The target was CysQ, a 3'(2'),5'-bisphosphate nucleotidase from Gammaproteobacteria. Its site combined a strand near the start of the chain with neighbouring strands, short helical stretches and loops.

The target sequence was: MENQQATLGVIYAPVLERFYYGVLGEGAWKKQGPAEAEAIQVQAKLRSPAIVAGSRSHAGNSLIKFLENIGPHQLTSMGSSLKFCLVAEGSADLYPRLGLTSEWDTAAAQAVVEAAGGKITMLDMQPLRYNTKDSLLNPFFFVFGDSSVDWSQYLEREKE

The starting design, an 84-residue minibinder, was: MDDDSDPLGLTIVPDEDSSEEAWAELKKEFRKQIAKGPFTEDAFEFLKELARMGEDSNLLVIFLSKNGRLRIRFSNASVIYLNQ

A model of the two together, with the target as the first chain:
Amino acid sequence: MENQQATLGVIYAPVLERFYYGVLGEGAWKKQGPAEAEAIQVQAKLRSPAIVAGSRSHAGNSLIKFLENIGPHQLTSMGSSLKFCLVAEGSADLYPRLGLTSEWDTAAAQAVVEAAGGKITMLDMQPLRYNTKDSLLNPFFFVFGDSSVDWSQYLEREKE
Amino acid sequence: MDDDSDPLGLTIVPDEDSSEEAWAELKKEFRKQIAKGPFTEDAFEFLKELARMGEDSNLLVIFLSKNGRLRIRFSNASVIYLNQ
Repeated sequence: MENQQATLGVIYAPVLERFYYGVLGEGAWKKQGPAEAEAIQVQAKLRSPAIVAGSRSHAGNSLIKFLENIGPHQLTSMGSSLKFCLVAEGSADLYPRLGLTSEWDTAAAQAVVEAAGGKITMLDMQPLRYNTKDSLLNPFFFVFGDSSVDWSQYLEREKE
Repeated sequence: MDDDSDPLGLTIVPDEDSSEEAWAELKKEFRKQIAKGPFTEDAFEFLKELARMGEDSNLLVIFLSKNGRLRIRFSNASVIYLNQ
């Protein structure tokens, strides 16, 4: 699987009655229940305080330090793939994934985020690469709307 | 690069013996209903039916690559990659 570029991504949460979907070159949408689908886009300009998808209650030390380093922020959360969609809809500025975990295939979520004008990168800010990984673990990554921000500057340097 | 003119890989599971016909029909319907945006109400109904095939799953995730590879994943079900 060499190609990370999606034509289409769909994420549907039946219990929430919510779809998120993105189509390359056409846009991204949210459908909530019987309501008409609405176009969505990232928040292109980082807010202050920053709105971060995540939770402190199970945060590892790397995430805690990162959050301290970025300054004022508010946390918001949902299920794993839905955090990508919070960024895609502009409800969050950033989703930082700084710890190892088993995750579902994130390619669909990436399609939604990118169709909404956002970015997903590895921690070094390079494009996310799935095809270099054969394990059950996803790479660490950032998902964000404001493309002018270098989120890697807030990572703690590798210390003991 | 359009070296993959067939089919979309699909990770949901018709049973083995009917899988090629059911699979071909599903791919045809998928291309008709959801390969474009914005989706119609018929497309949303198709996706809801597809999610029911995942039984107790609480998330349906679909990815279509530029090479035409389709993947469908259910959060509470094993991911099964059908032949591309």

Nothing was measured in a lab; structures and outcomes alike were computed. Each trial placed replacements in the best binder so far, the incumbent, and was compared with it.

The first trial changed P to I at position 38, I to V at position 62 and R to A at position 73. These had touched the target's W29, V10 and W104, respectively. The design ranked far lower. Binder V62 kept its contacts, but the other two lost theirs, and the backbone hydrogen bonds to target E26 and Y21 disappeared. The loop may have needed proline's rigidity.

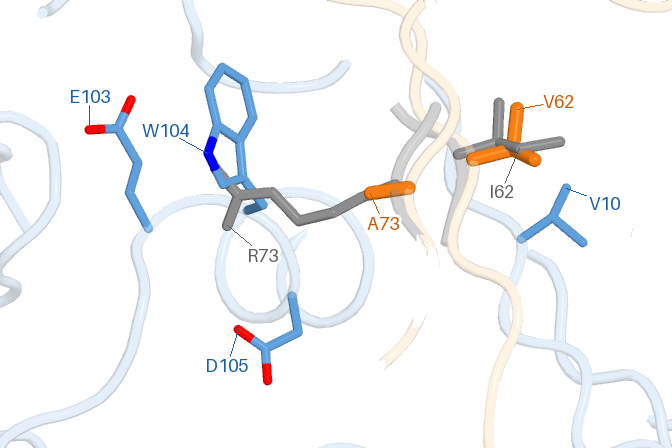
I to V at position 62 and R to A at position 73, near target V10, W104 and D105, with old side chains gray, new ones orange and target residues blue. Throughout, dashed lines are the polar contacts of just the one model drawn; the description keeps to bonds found in a majority of the models.

Next came I to P at position 34, F to I at position 39 and S to M at position 75. The isoleucine had touched target L8, the phenylalanine L8, V10 and Y21, and the serine nothing consistently. Predicted binding weakened greatly, and no reliable pose emerged. Proline may have disrupted the first helix, though its effect was not isolated.

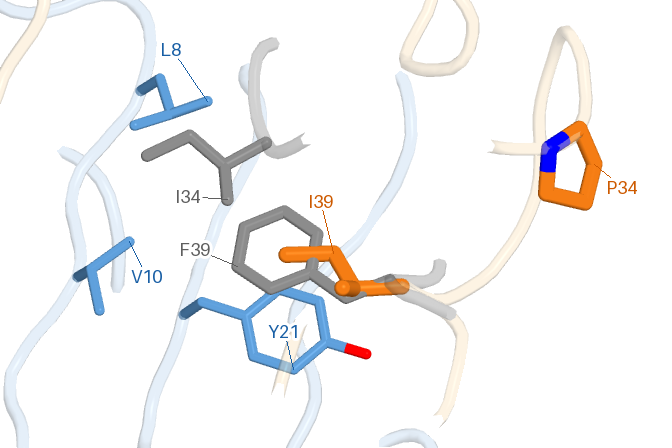
F to I at position 39 and I to P at position 34, with target L8, V10 and Y21.

The third trial paired F to L at position 39, in that same pocket, with R to S at position 73, beside target W104. It was predicted to be harmful. The leucine held target Y21 but missed L8 and V10, and the serine made no lasting contact. Leucine probably filled the hydrophobic pocket less fully.

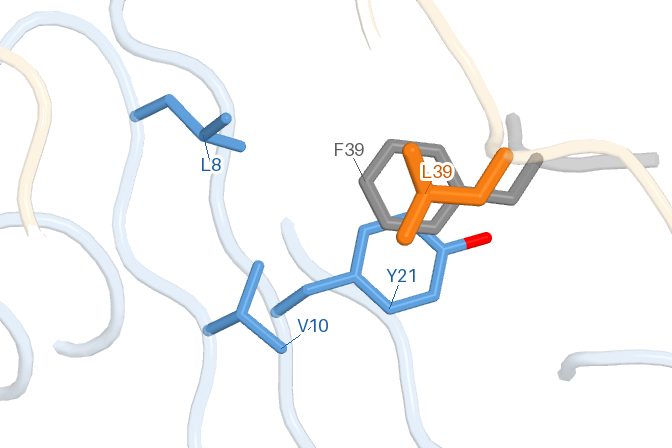
F to L at position 39, with target L8, V10 and Y21.

The fourth combined P to R at position 38, which had rested on target W29, with R to H at position 71, which had no regular partner. Expected affinity fell. Neither new residue engaged the target, the binder shifted, and the hydrogen bonds to target E26 and Y21 vanished again, consistent with proline shaping the loop.

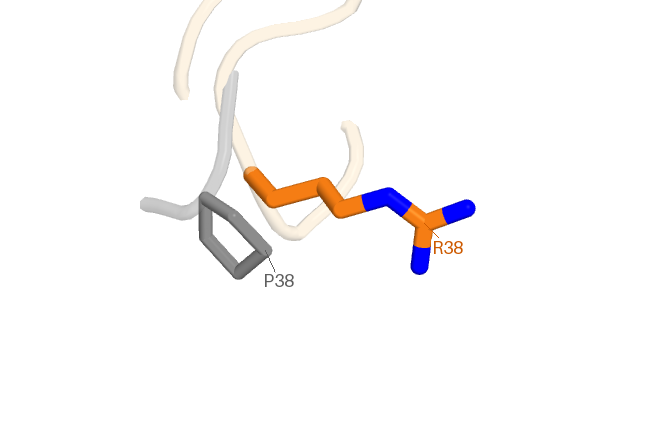
P to R at position 38, with the old binder overlaid on the new pose and no target residue close enough to draw.

Trial five returned to the pocket with F to Y at position 39, adding S to N at position 65, which had grazed target Q5, A6 and T7. It ranked lower. The tyrosine retained target V10 and Y21, and the asparagine made only glancing contacts. Binder V61 gained target W104, but both positions 30 and 39 lost L8. A hydroxyl may have fitted poorly among these hydrophobic groups.

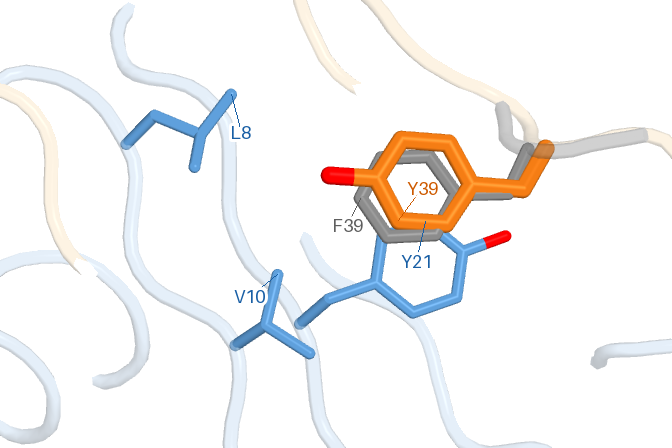
F to Y at position 39, with target L8, V10 and Y21.

Trial six changed L to N at position 47, which had leaned on target F19, and S to M at position 65, at the edge of the site. The pair was predicted to weaken binding sharply. With no dependable pose, the cause was uncertain, although polar asparagine would be a poor partner for that ring.

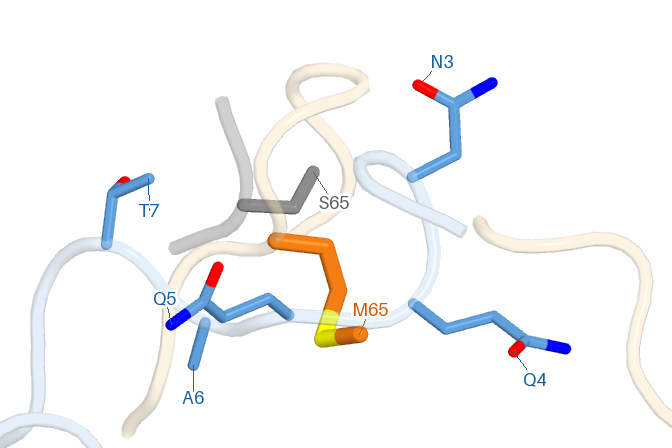
S to M at position 65, with target N3 through T7.

The seventh trial made P to Y at position 38, N to Y at position 58 and F to V at position 74. The proline had met target W29, the asparagine had brushed Y12, A13 and P14, and the phenylalanine had no consistent target contact. Expected affinity dropped steeply. The binder could not be placed with confidence, so contacts offered no explanation.

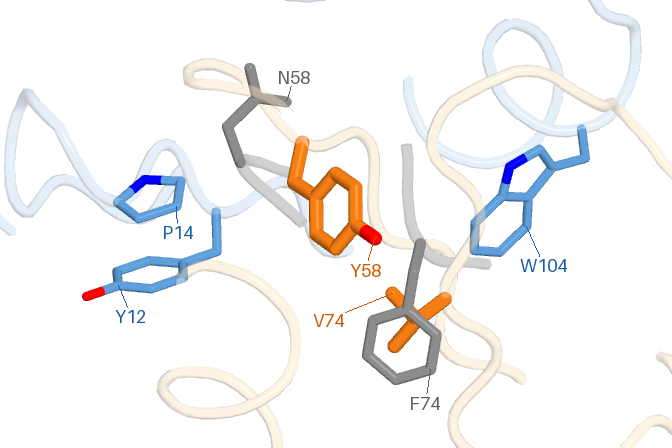
N to Y at position 58 and F to V at position 74, with target Y12, P14 and W104.

The eighth changed F to R at position 30 and I to M at position 62, which had covered target L8 and V10, respectively. This was predicted to be very harmful, and the pose was unresolved. Putting a charge against hydrophobic surface was one plausible cost.

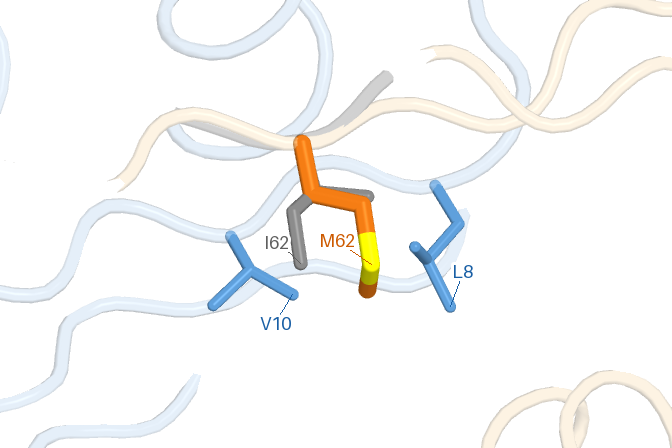
I to M at position 62, with target L8 and V10.

Trial nine combined L to F at position 59, against target A13 and L82, with I to A at position 62, against V10. It ranked below the incumbent. The phenylalanine added target S81, but the pose moved and binder L64 lost its side-chain contact with L8. The alanine kept its backbone bond to V10 but seemed too short to cover it.

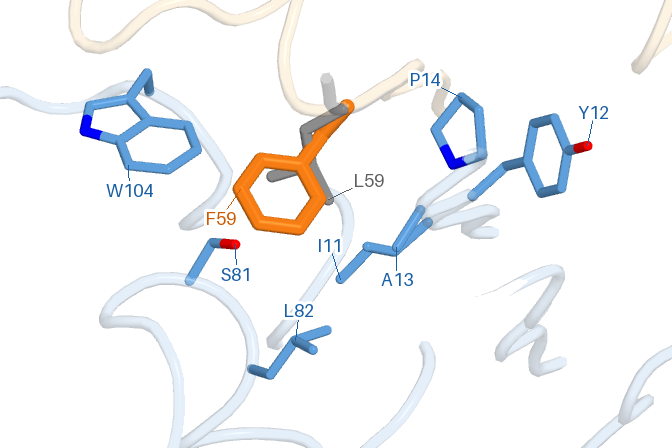
L to F at position 59, with target A13, S81, L82 and W104.

Trial ten revisited P to I at position 38 and R to S at position 73, where the old residues had touched target W29 and W104. Together they were expected to reduce affinity greatly. This time the serine reached W104, but the W29 contact and the hydrogen bonds to E26 and Y21 were lost, and binder F30 left target L8. Suspicion again fell on the missing proline.

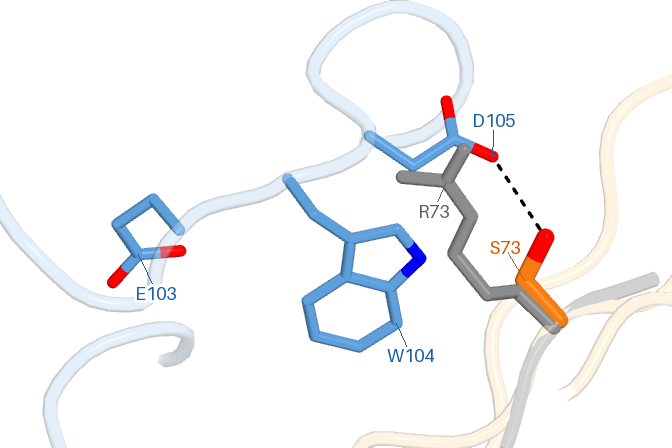
R to S at position 73, with target E103, W104 and D105.

The eleventh made P to F at position 38, I to L at position 62 and S to T at position 65. The originals had touched target W29, V10 and, lightly, Q5 through T7. Predicted binding weakened. The leucine preserved its contacts and the threonine stayed peripheral, but the phenylalanine missed W29. The pose shifted, losing the bond to target E26 and binder F30's contact with L8. Even an aromatic ring apparently could not stand in for proline.

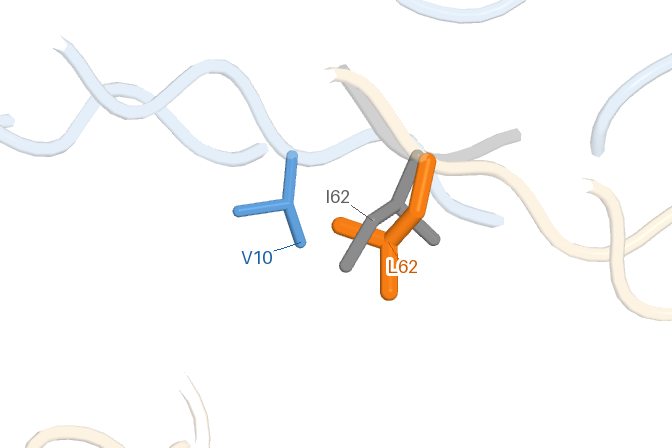
I to L at position 62, with target V10.

The twelfth changed F to E at position 74 and S to R at position 75, neither of which had regularly touched the target. The design ranked lower. The new residues also stayed clear, yet packing against target L8 and V10 diminished elsewhere. Charges in the second strand may have disturbed the binder's own fold.

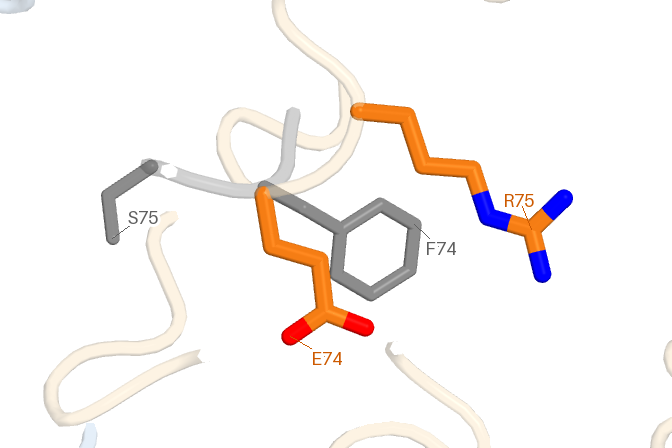
S to R at position 75 and F to E at position 74, with the old binder overlaid on the new pose and no target residue close enough to draw.

Trial thirteen paired V to N at position 13, which had no stable target contact, with F to A at position 63, which had touched target A6, A107 and A108. It was predicted to strengthen binding and became the incumbent. The alanine retained A107 and A108, while binder D3 gained target H58 and binder V79 gained target L82. A smaller side chain may have eased the fit, though the asparagine, still making no contact, could also have contributed.

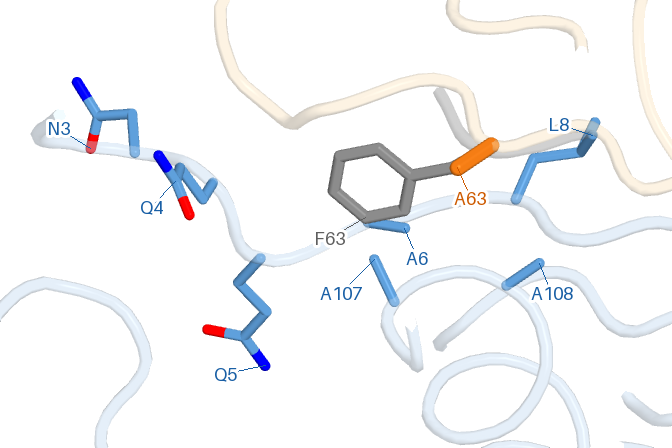
F to A at position 63, with target A6, L8, A107 and A108.

On that background came F to Q at position 30, A to R at position 63 and S to E at position 78. The phenylalanine had by then only skimmed target L8, the alanine had touched A107 and A108, and the serine had formed a backbone bond with G79. The design ranked far lower. The arginine made a salt bridge to target D105, but the pose shifted, the G79 bond broke, and binder positions 30 and 34 were left without L8. Bulk at position 63 may have hindered seating, although the other replacements could have been responsible.

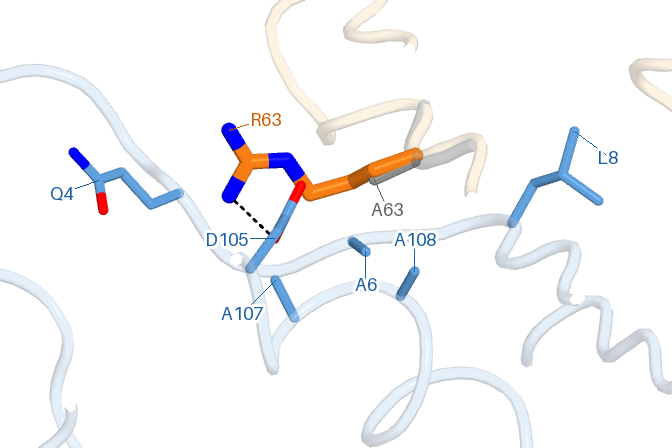
A to R at position 63, with target A6, D105, A107 and A108.

Trial fifteen changed G to Y at position 37, R to N at position 71 and Q to F at position 84. The glycine had lain loosely near target V23, E26 and W29, and the others had no steady partners. The combination was expected to enhance affinity and was carried forward. Only the tyrosine engaged the target, settling against V23, E26 and W29, while binder D3 lost target H58 and binder F39 lost L8. Covering that patch was the likeliest benefit, though it was not tested alone.

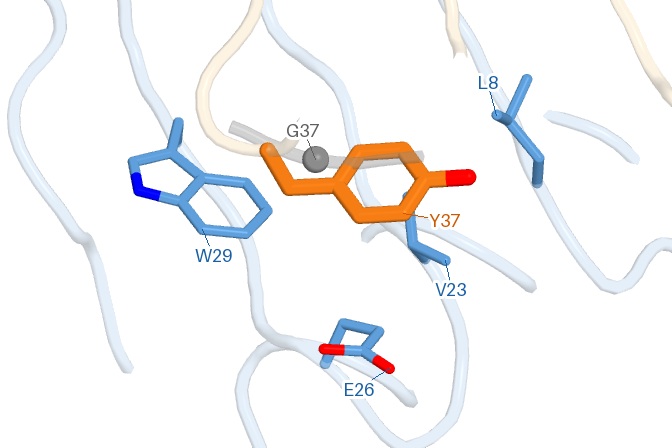
G to Y at position 37, with target L8, V23, E26 and W29.

That design was the best overall. Carrying N13, Y37, A63, N71 and F84, it ranked far higher than the start and had a confidently modelled interface.

Its sequence was: MDDDSDPLGLTINPDEDSSEEAWAELKKEFRKQIAKYPFTEDAFEFLKELARMGEDSNLLVIALSKNGRLNIRFSNASVIYLNF

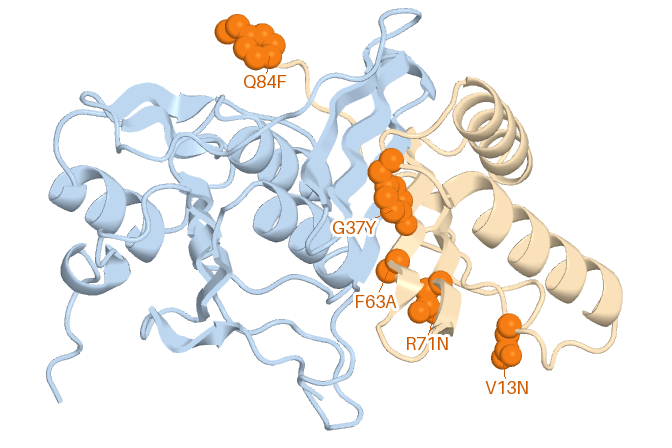
The final complex, with the target pale blue, the binder pale orange and side chains differing from the start as orange spheres.

The predictions favored a binder strand pairing through L60, I62, L64 and K66 with the target backbone from Q5 to Y12, flanked by hydrophobic side chains. Binder I34 and L64 covered target L8, I62 covered V10, F44 and L47 covered F19, and L59 met target A13, L82 and W104. Binder E41 and R73 made salt bridges to target K31 and D105.

In the binder's loop, the predictions favored tyrosine at 37 and proline at 38 against target W29, with phenylalanine at 39 against V10 and Y21. At position 63 they favored a small residue facing target A107 and A108. Since replacements always came in groups, these preferences remained inferences. The changes to avoid appeared to be removing P38, shrinking F39 or I62, putting polar groups on the hydrophobic face, and charging positions 74 and 75 together.